# Side-chain choices in a minibinder against a DUF2513 domain-containing protein

A tryptophan on a strand was the landmark of this site on the target, a DUF2513 domain-containing protein. The surrounding strands and loops were rich in acidic residues, and one loop offered a neighboring phenylalanine and leucine.

Target sequence: MKLNPDCVRDILLTAEENCDFLSPWDFHKGDSIDRLNSYSHEEIAYHIRQCELSRLLEAVEYCDGGDWITITDLTPDGHKFLADIRSDTVWKDVKEVSQKVGSSSLSSLSQIATGIISAIIKSHLGIT

The 94-residue minibinder faced this surface mainly with its second helix.

Starting binder sequence: GKIEQLIDITEKMIPVKEELIAEFEALAALRQEIIDLQAEVAANGGDGNEELEAEITAKVWEFRGRNIAARKKYSDKYNPHYDEHERVKAEMAQ

Structure prediction before any mutation:
Amino acid sequence: MKLNPDCVRDILLTAEENCDFLSPWDFHKGDSIDRLNSYSHEEIAYHIRQCELSRLLEAVEYCDGGDWITITDLTPDGHKFLADIRSDTVWKDVKEVSQKVGSSSLSSLSQIATGIISAIIKSHLGIT
Amino acid sequence: GKIEQLIDITEKMIPVKEELIAEFEALAALRQEIIDLQAEVAANGGDGNEELEAEITAKVWEFRGRNIAARKKYSDKYNPHYDEHERVKAEMAQ
């Protein structure tokens, strides 16, 4: 399945909202989550797996044939990446650069996001 | 046959499921204990003594570790039997 960057961002946002001190995010097939309702369960499961393999999510288990997926938390790298891409303006720019360079891997999206955030900080500080 | 396979798989699943249910029930009790201790801190104006706050911290770390381990145990011990059981059921429906 081709990587869908919007699905990745929506998963990380949902994990932030649902993972807390006492509870993991227990995601079941058929759960109604506004941010995720446009994706099939197969697409969501695929992208959770990609996030886990990229070390953005911690302690992910795929239960009941994948119909129950438990996600313990975002990793520190997951929090950093999400913080970089949370802004819709930044996210639009990240996706545009990704398309231009012909790469949609999570590693390249993270590097692009870091570069865009750095440029914004430099602009605000008057550094070129 | 296939019915005998389902029976054999189910016999393996039952004791694993019983152990996991017991751990999830123990985790629910531990979670309630943490909630009750946090309520005690709140009743003291949000100022728990060092012993009470240390107890909460210790139980929190215990809960998180055991909760992660229980889900991993479910994945490692129960899921293979669940998947095999569903596969055999699907074969019988053909």

Each step introduced one or more mutations into the best design so far, called the incumbent, and was judged against it. All structures and outcomes were computational predictions, not measurements.

## Step 1. Asn79Phe

The Asn79Phe variant was predicted to bind less tightly than the incumbent. On helix 2, the binder's Asn79 had hydrogen-bonded to the backbone of target Tyr62 and Asp64 while resting against Cys63. A phenyl ring cannot make those bonds, which may explain why the variant could not be placed reliably on the target. The starting design was retained.

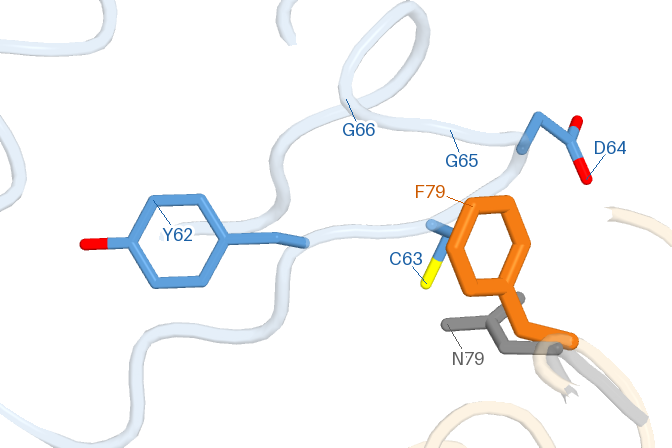
Asn79Phe laid onto the earlier pose, with the old side chain in gray, the new one in orange and target Tyr62 through Gly66 in blue. Here and below, any dashes link polar atoms that lie close in one sampled model; some don't hold up in repeat predictions, and the text doesn't count them.

## Step 2. Tyr74Glu

With Tyr74Glu, the modelled complex was likely looser than the incumbent's. The binder's tyrosine had lain against target Cys63 and Trp68 and formed a hydrogen bond with Asp64. No dependable binding geometry emerged for the variant. Glutamate presumably both removed the aromatic surface and brought a negative charge toward the target's aspartate. Tyr74 stayed.

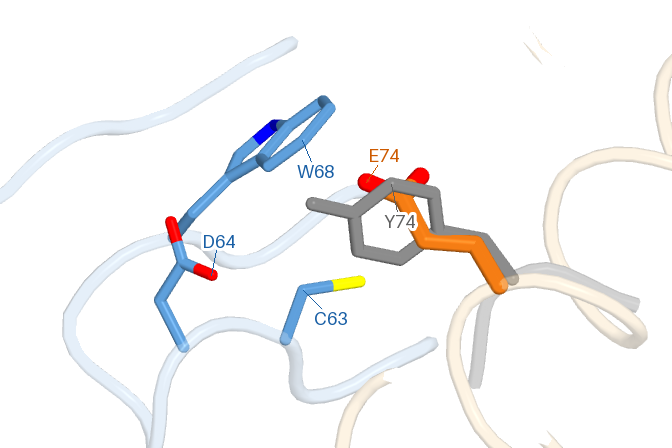
Tyr74Glu beside target Cys63, Asp64 and Trp68.

## Step 3. Lys72Gln

The binder received Lys72Gln, and its predicted binding declined. Lys72 had leaned against Glu61 on a target strand. Glutamine keeps much of lysine's length but lacks its positive charge, so an attraction to this acidic surface may have been lost. The variant's placement was too uncertain to confirm that, and it was set aside.

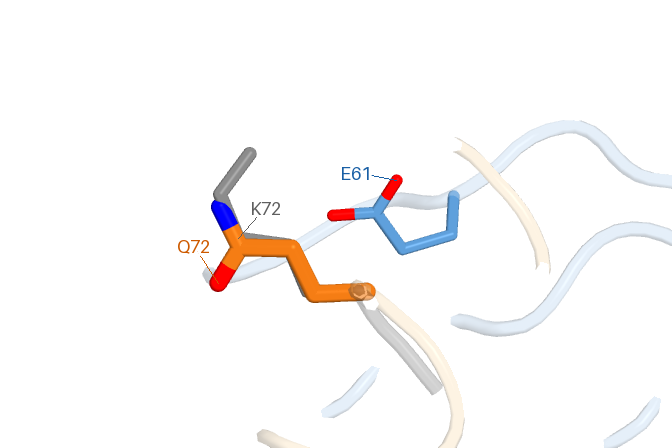
Lys72Gln beside target Glu61.

## Step 4. Ile68Glu

For computed binding, Ile68Glu was harmful. The binder's Ile68, on helix 2, had made a close contact with target Thr72, whereas the glutamate's contacts could not be established. Trading a branched hydrocarbon for a carboxylate probably sacrificed nonpolar packing and added charge of the same sign as the site. Isoleucine was kept.

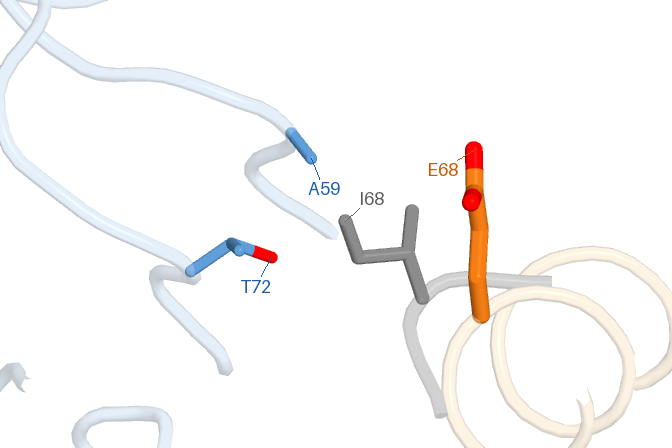
Ile68Glu with target Ala59 and Thr72.

## Step 5. Tyr74Arg

The prediction classed Tyr74Arg as affinity-reducing. Arginine might in principle pair with target Asp64, but the variant had no well-defined bound position. Since both an acidic and a basic replacement fared worse, the fit of the tyrosine ring against target Cys63 and Trp68 seemed to matter more here than charge. The incumbent stood.

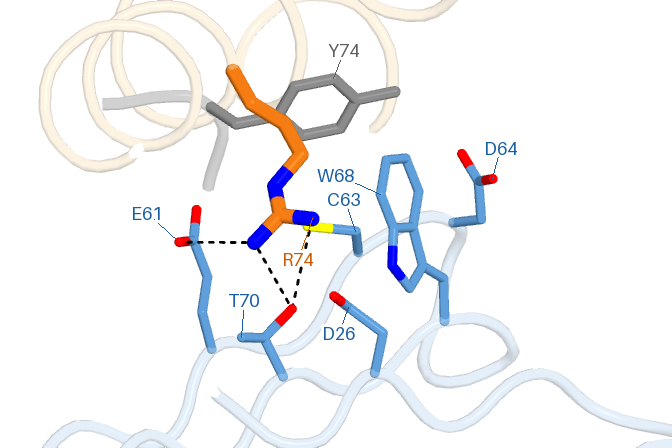
Tyr74Arg among target Asp26, Glu61, Cys63, Asp64, Trp68 and Thr70.

## Step 6. Asn79Glu

Taken alone, Asn79Glu was expected to weaken the binder's hold. The asparagine amide can donate as well as accept hydrogen bonds, which suited the backbone of target Tyr62 and Asp64. Charged glutamate can only accept them. Although the variant's contacts were unresolved, this result and that of step 1 suggested a need for the amide itself, and Asn79 remained.

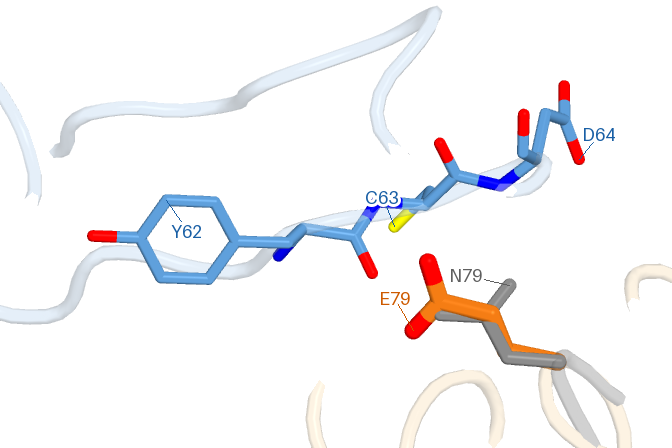
Asn79Glu superimposed on the earlier pose, with target Tyr62, Cys63 and Asp64.

## Step 7. Lys72Arg/Asp83Gly

The binder bearing Lys72Arg/Asp83Gly was predicted to form a looser complex than the incumbent. Its Lys72 had contacted target Glu61, while its Asp83 had only grazed target Gly65. Arginine preserves positive charge, and glycine tends to destabilize helices, but with paired mutations and no trustworthy model of the complex, neither could be assigned the loss. Both were dropped.

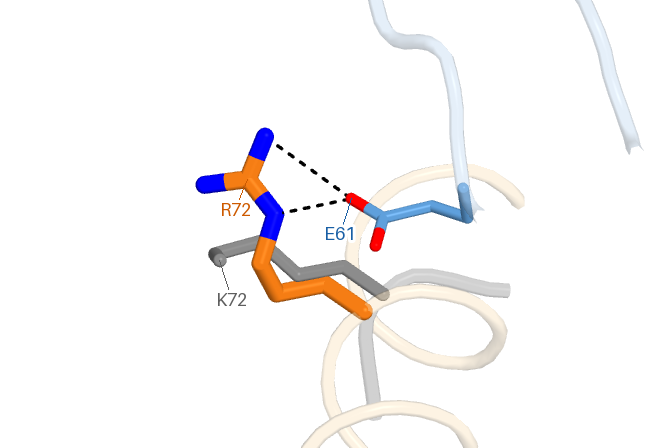
The Lys72Arg mutation near target Glu61.

## Step 8. Lys72Arg/Ser75Asn

Introducing Lys72Arg/Ser75Asn brought a decline in modelled binding. Both original binder residues had touched target Glu61, the serine through a hydrogen bond. Enlarging side chains a helical turn apart may have crowded that glutamate, although the variant's arrangement on the target remained uncertain and the two effects were not separated. The incumbent was unchanged.

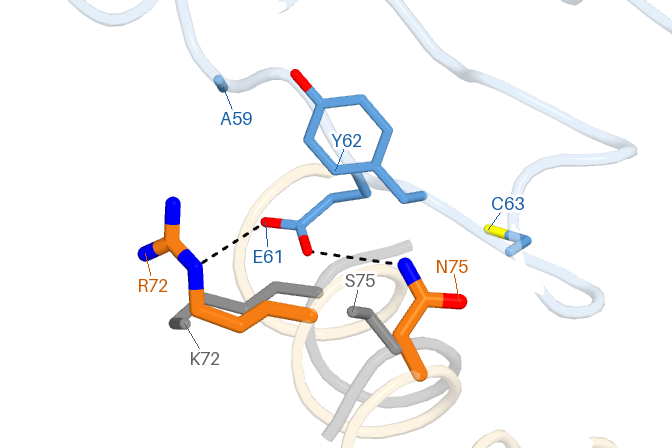
Lys72Arg/Ser75Asn with target Ala59, Glu61, Tyr62 and Cys63.

## Step 9. Ile34Leu/Arg71Gln

Ile34Leu/Arg71Gln was detrimental to predicted binding. On binder helix 1, Ile34 had met target Leu22. On helix 2, Arg71 had formed a salt bridge with target Asp26, hydrogen-bonded to Thr70 and lain against Pro24. Shorter, neutral glutamine cannot form a salt bridge, a plausible cause, but the variant gave no credible bound structure and the leucine could also have contributed. Neither mutation was kept.

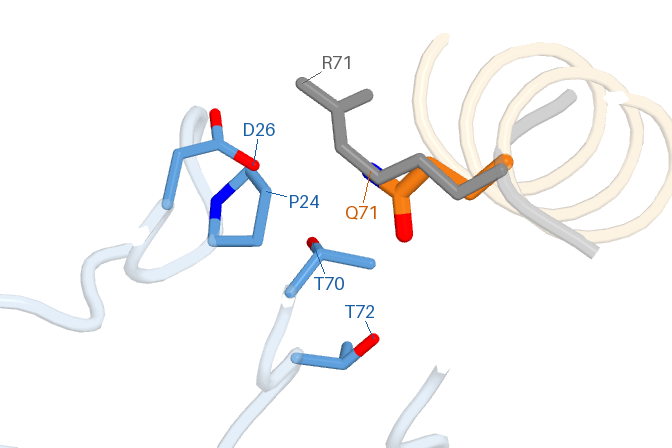
Arg71Gln laid onto the earlier pose, with target Pro24, Asp26, Thr70 and Thr72.

## Step 10. Lys72Asn

Lys72Asn was computed to be affinity-reducing. Asparagine has neither the reach nor the charge of the lysine that had rested on target Glu61, and its own contacts could not be determined. Like step 3, this suggested that a neutral amide was a poor substitute for a cation here. The starting design remained the incumbent.

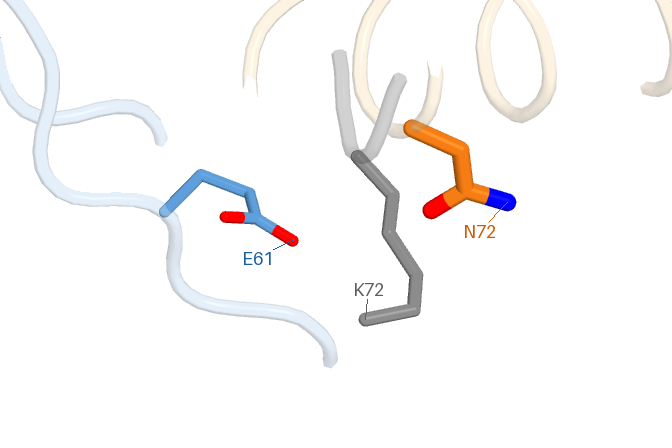
Lys72Asn next to target Glu61.

## Step 11. Phe63Met

By prediction, the Phe63Met variant may well have bound more tightly than the incumbent. Both side chains reached from helix 2 to Leu22 in a target loop. Elsewhere, binder Asn67 gained a hydrogen bond to the backbone of that leucine and a contact with target Pro24, while binder Asn79 lost its bond to the backbone of target Asp64. Flexible methionine perhaps let the helix settle differently against the loop. This variant became the incumbent.

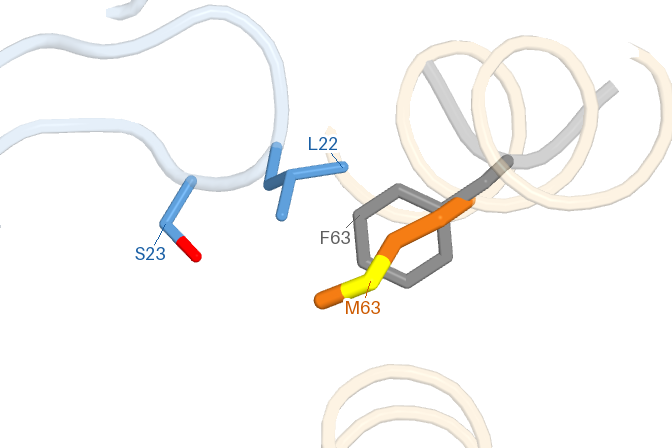
Phe63Met beside target Leu22 and Ser23.

## Step 12. Val60Met

With Val60Met added, the modelled complex was likely tighter than the incumbent's. The binder's valine had touched target Phe21 and Leu22, and methionine kept the same partners, so the contacts alone did not explain the gain. A longer, unbranched side chain may have fitted this hydrophobic patch more closely, and methionine also suits a helix better than valine does. Met60 was carried forward with Met63.

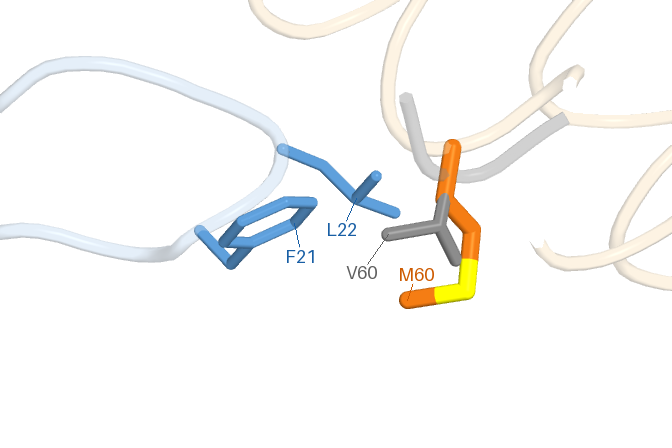
Val60Met beside target Phe21 and Leu22.

## Step 13. Lys72Arg

Lys72Arg was made on its own, and predicted binding was about the same. Arginine maintained the contact with target Glu61 and added a salt bridge to it, without evident net benefit. Either cation therefore seemed acceptable. This cast suspicion on the accompanying mutations in steps 7 and 8, although those had been tested in a different background. The incumbent kept Lys72.

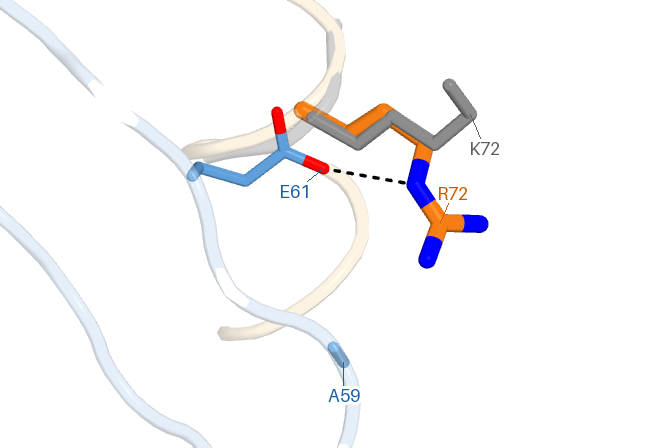
Lys72Arg with target Ala59 and Glu61.

## Step 14. Ile34Val/Lys72Thr

For modelled binding, Ile34Val/Lys72Thr was harmful. In this background, neither isoleucine nor valine at binder position 34 made lasting contact with the target. The binder's new Thr72 hydrogen-bonded to target Glu61, in place of lysine's packing contact. Loss of positive charge would fit the earlier results at this position, though an indirect effect of the valine could not be excluded. The pair was discarded.

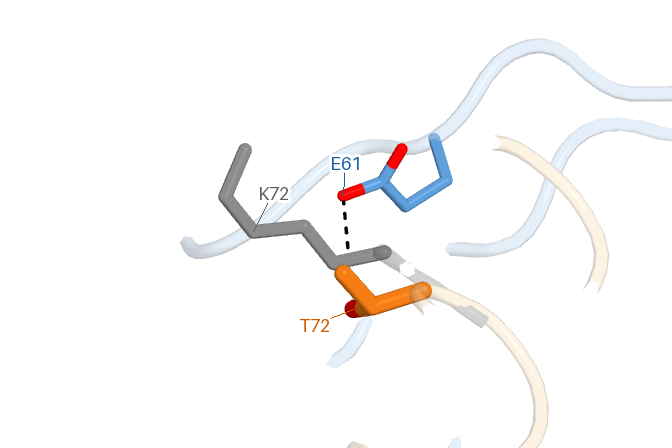
Lys72Thr beside target Glu61.

## Step 15. Met63Phe/Tyr78Phe

The prediction marked Met63Phe/Tyr78Phe as affinity-enhancing. The binder's restored Phe63 still met target Leu22, and its Phe78 settled against target Asp64, which the tyrosine had only brushed. Binder Arg31 gained a hydrogen bond to the backbone of target Leu22, binder Arg64 a salt bridge with target Glu58, and binder Ile68 a contact with target Ala59. In exchange, binder Asn67 lost the contacts acquired in step 11, and binder Arg71 lost touch with target Pro24.

These scattered changes suggested a reseating of the interface. Because methionine had earlier outperformed phenylalanine at position 63, removal of the hydroxyl at 78 was a plausible source of the gain, but it was not tested alone. The double variant became the incumbent.

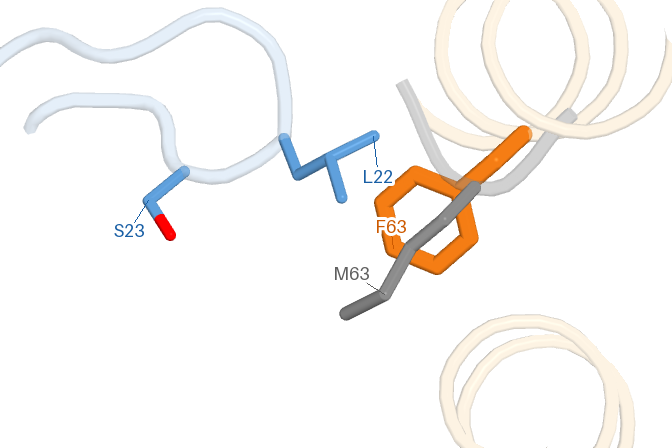
Met63Phe beside target Leu22 and Ser23.

## Step 16. Arg64His/Phe78Met

The Arg64His/Phe78Met variant was predicted to bind far less tightly than the incumbent. Binder Arg64 had formed salt bridges with target Glu58 and Asp73, rested on Phe21 and hydrogen-bonded to its backbone. Histidine, shorter and mostly uncharged, kept only the packing. Binder Met78 scarcely reached target Asp64, and contacts from binder Met60 to target Leu22 and from binder Arg71 to target Glu61 also disappeared. Losing arginine's polar network probably mattered, though its share was not isolated. Both mutations were rejected.

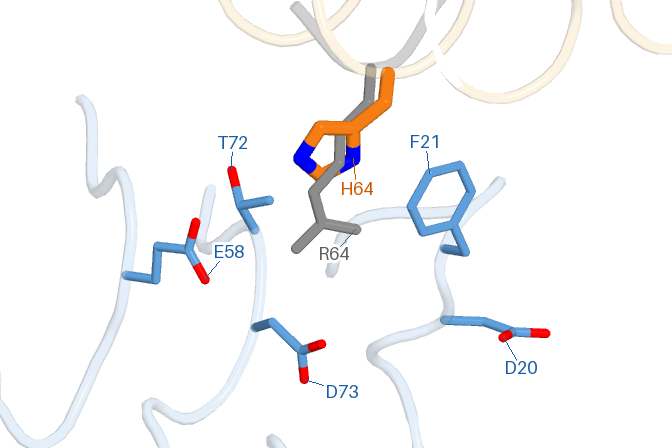
Arg64His among target Asp20, Phe21, Glu58, Thr72 and Asp73.

## Step 17. Ser75Trp

The complex bearing Ser75Trp was computed to be far looser than the incumbent's. The binder's small serine had fitted against target Glu61 and Cys63, hydrogen-bonding to the glutamate. No convincing bound arrangement was found with tryptophan, whose bulky indole probably could not fit where the helix lay close to the target strand. Ser75 was retained.

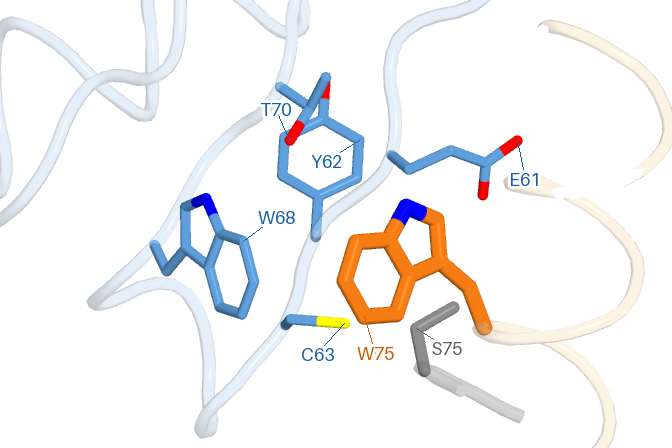
Ser75Trp with target Glu61, Tyr62, Cys63, Trp68 and Thr70.

## The resulting design and the target's preferences

The best design was the incumbent from step 15. It differed from the start by Val60Met/Tyr78Phe, position 63 having returned to phenylalanine. Its predicted binding was far better than that of the starting design, and its interface was modelled with confidence.

Final binder sequence: GKIEQLIDITEKMIPVKEELIAEFEALAALRQEIIDLQAEVAANGGDGNEELEAEITAKMWEFRGRNIAARKKYSDKFNPHYDEHERVKAEMAQ

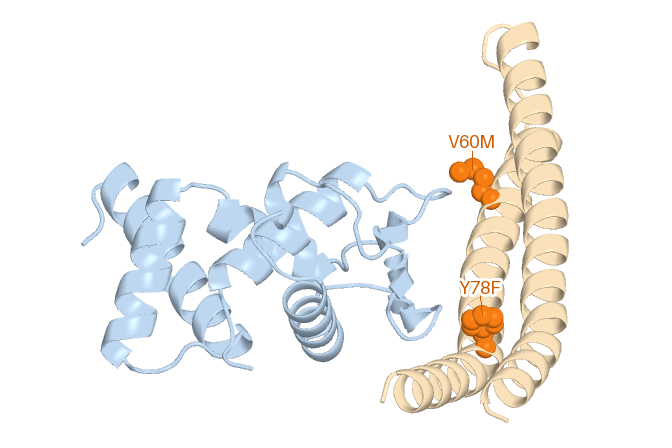
The whole final complex, with the target in pale blue, the binder in pale orange and the Val60Met/Tyr78Phe side chains as orange spheres.

The predictions favored a helix with nonpolar surface at both ends of its binding face. Against target Phe21 and Leu22, they preferred methionine to valine at binder position 60 and accommodated phenylalanine or methionine at 63. Toward target Cys63, Asp64 and Trp68, they favored binder Tyr74, along with Phe78 as tested together with Phe63. Between these ends, binder Ile68 supplied a hydrophobic contact with target Ala59 and Thr72.

The favored designs met the target's acids with long cationic side chains: binder Arg64 for target Glu58 and Asp73, binder Arg71 for target Asp26, and lysine or arginine at binder position 72 for target Glu61. The case for Arg64 and Arg71 rested on contacts and paired mutations. Compact polar residues completed the face, with binder Ser75 bonding to target Glu61 and binder Asn79 to the target backbone.

On the binder, the predictions argued against glutamate at 68, 74 or 79, arginine at 74, neutral side chains at 72, and bulky aromatic rings at 75 or 79.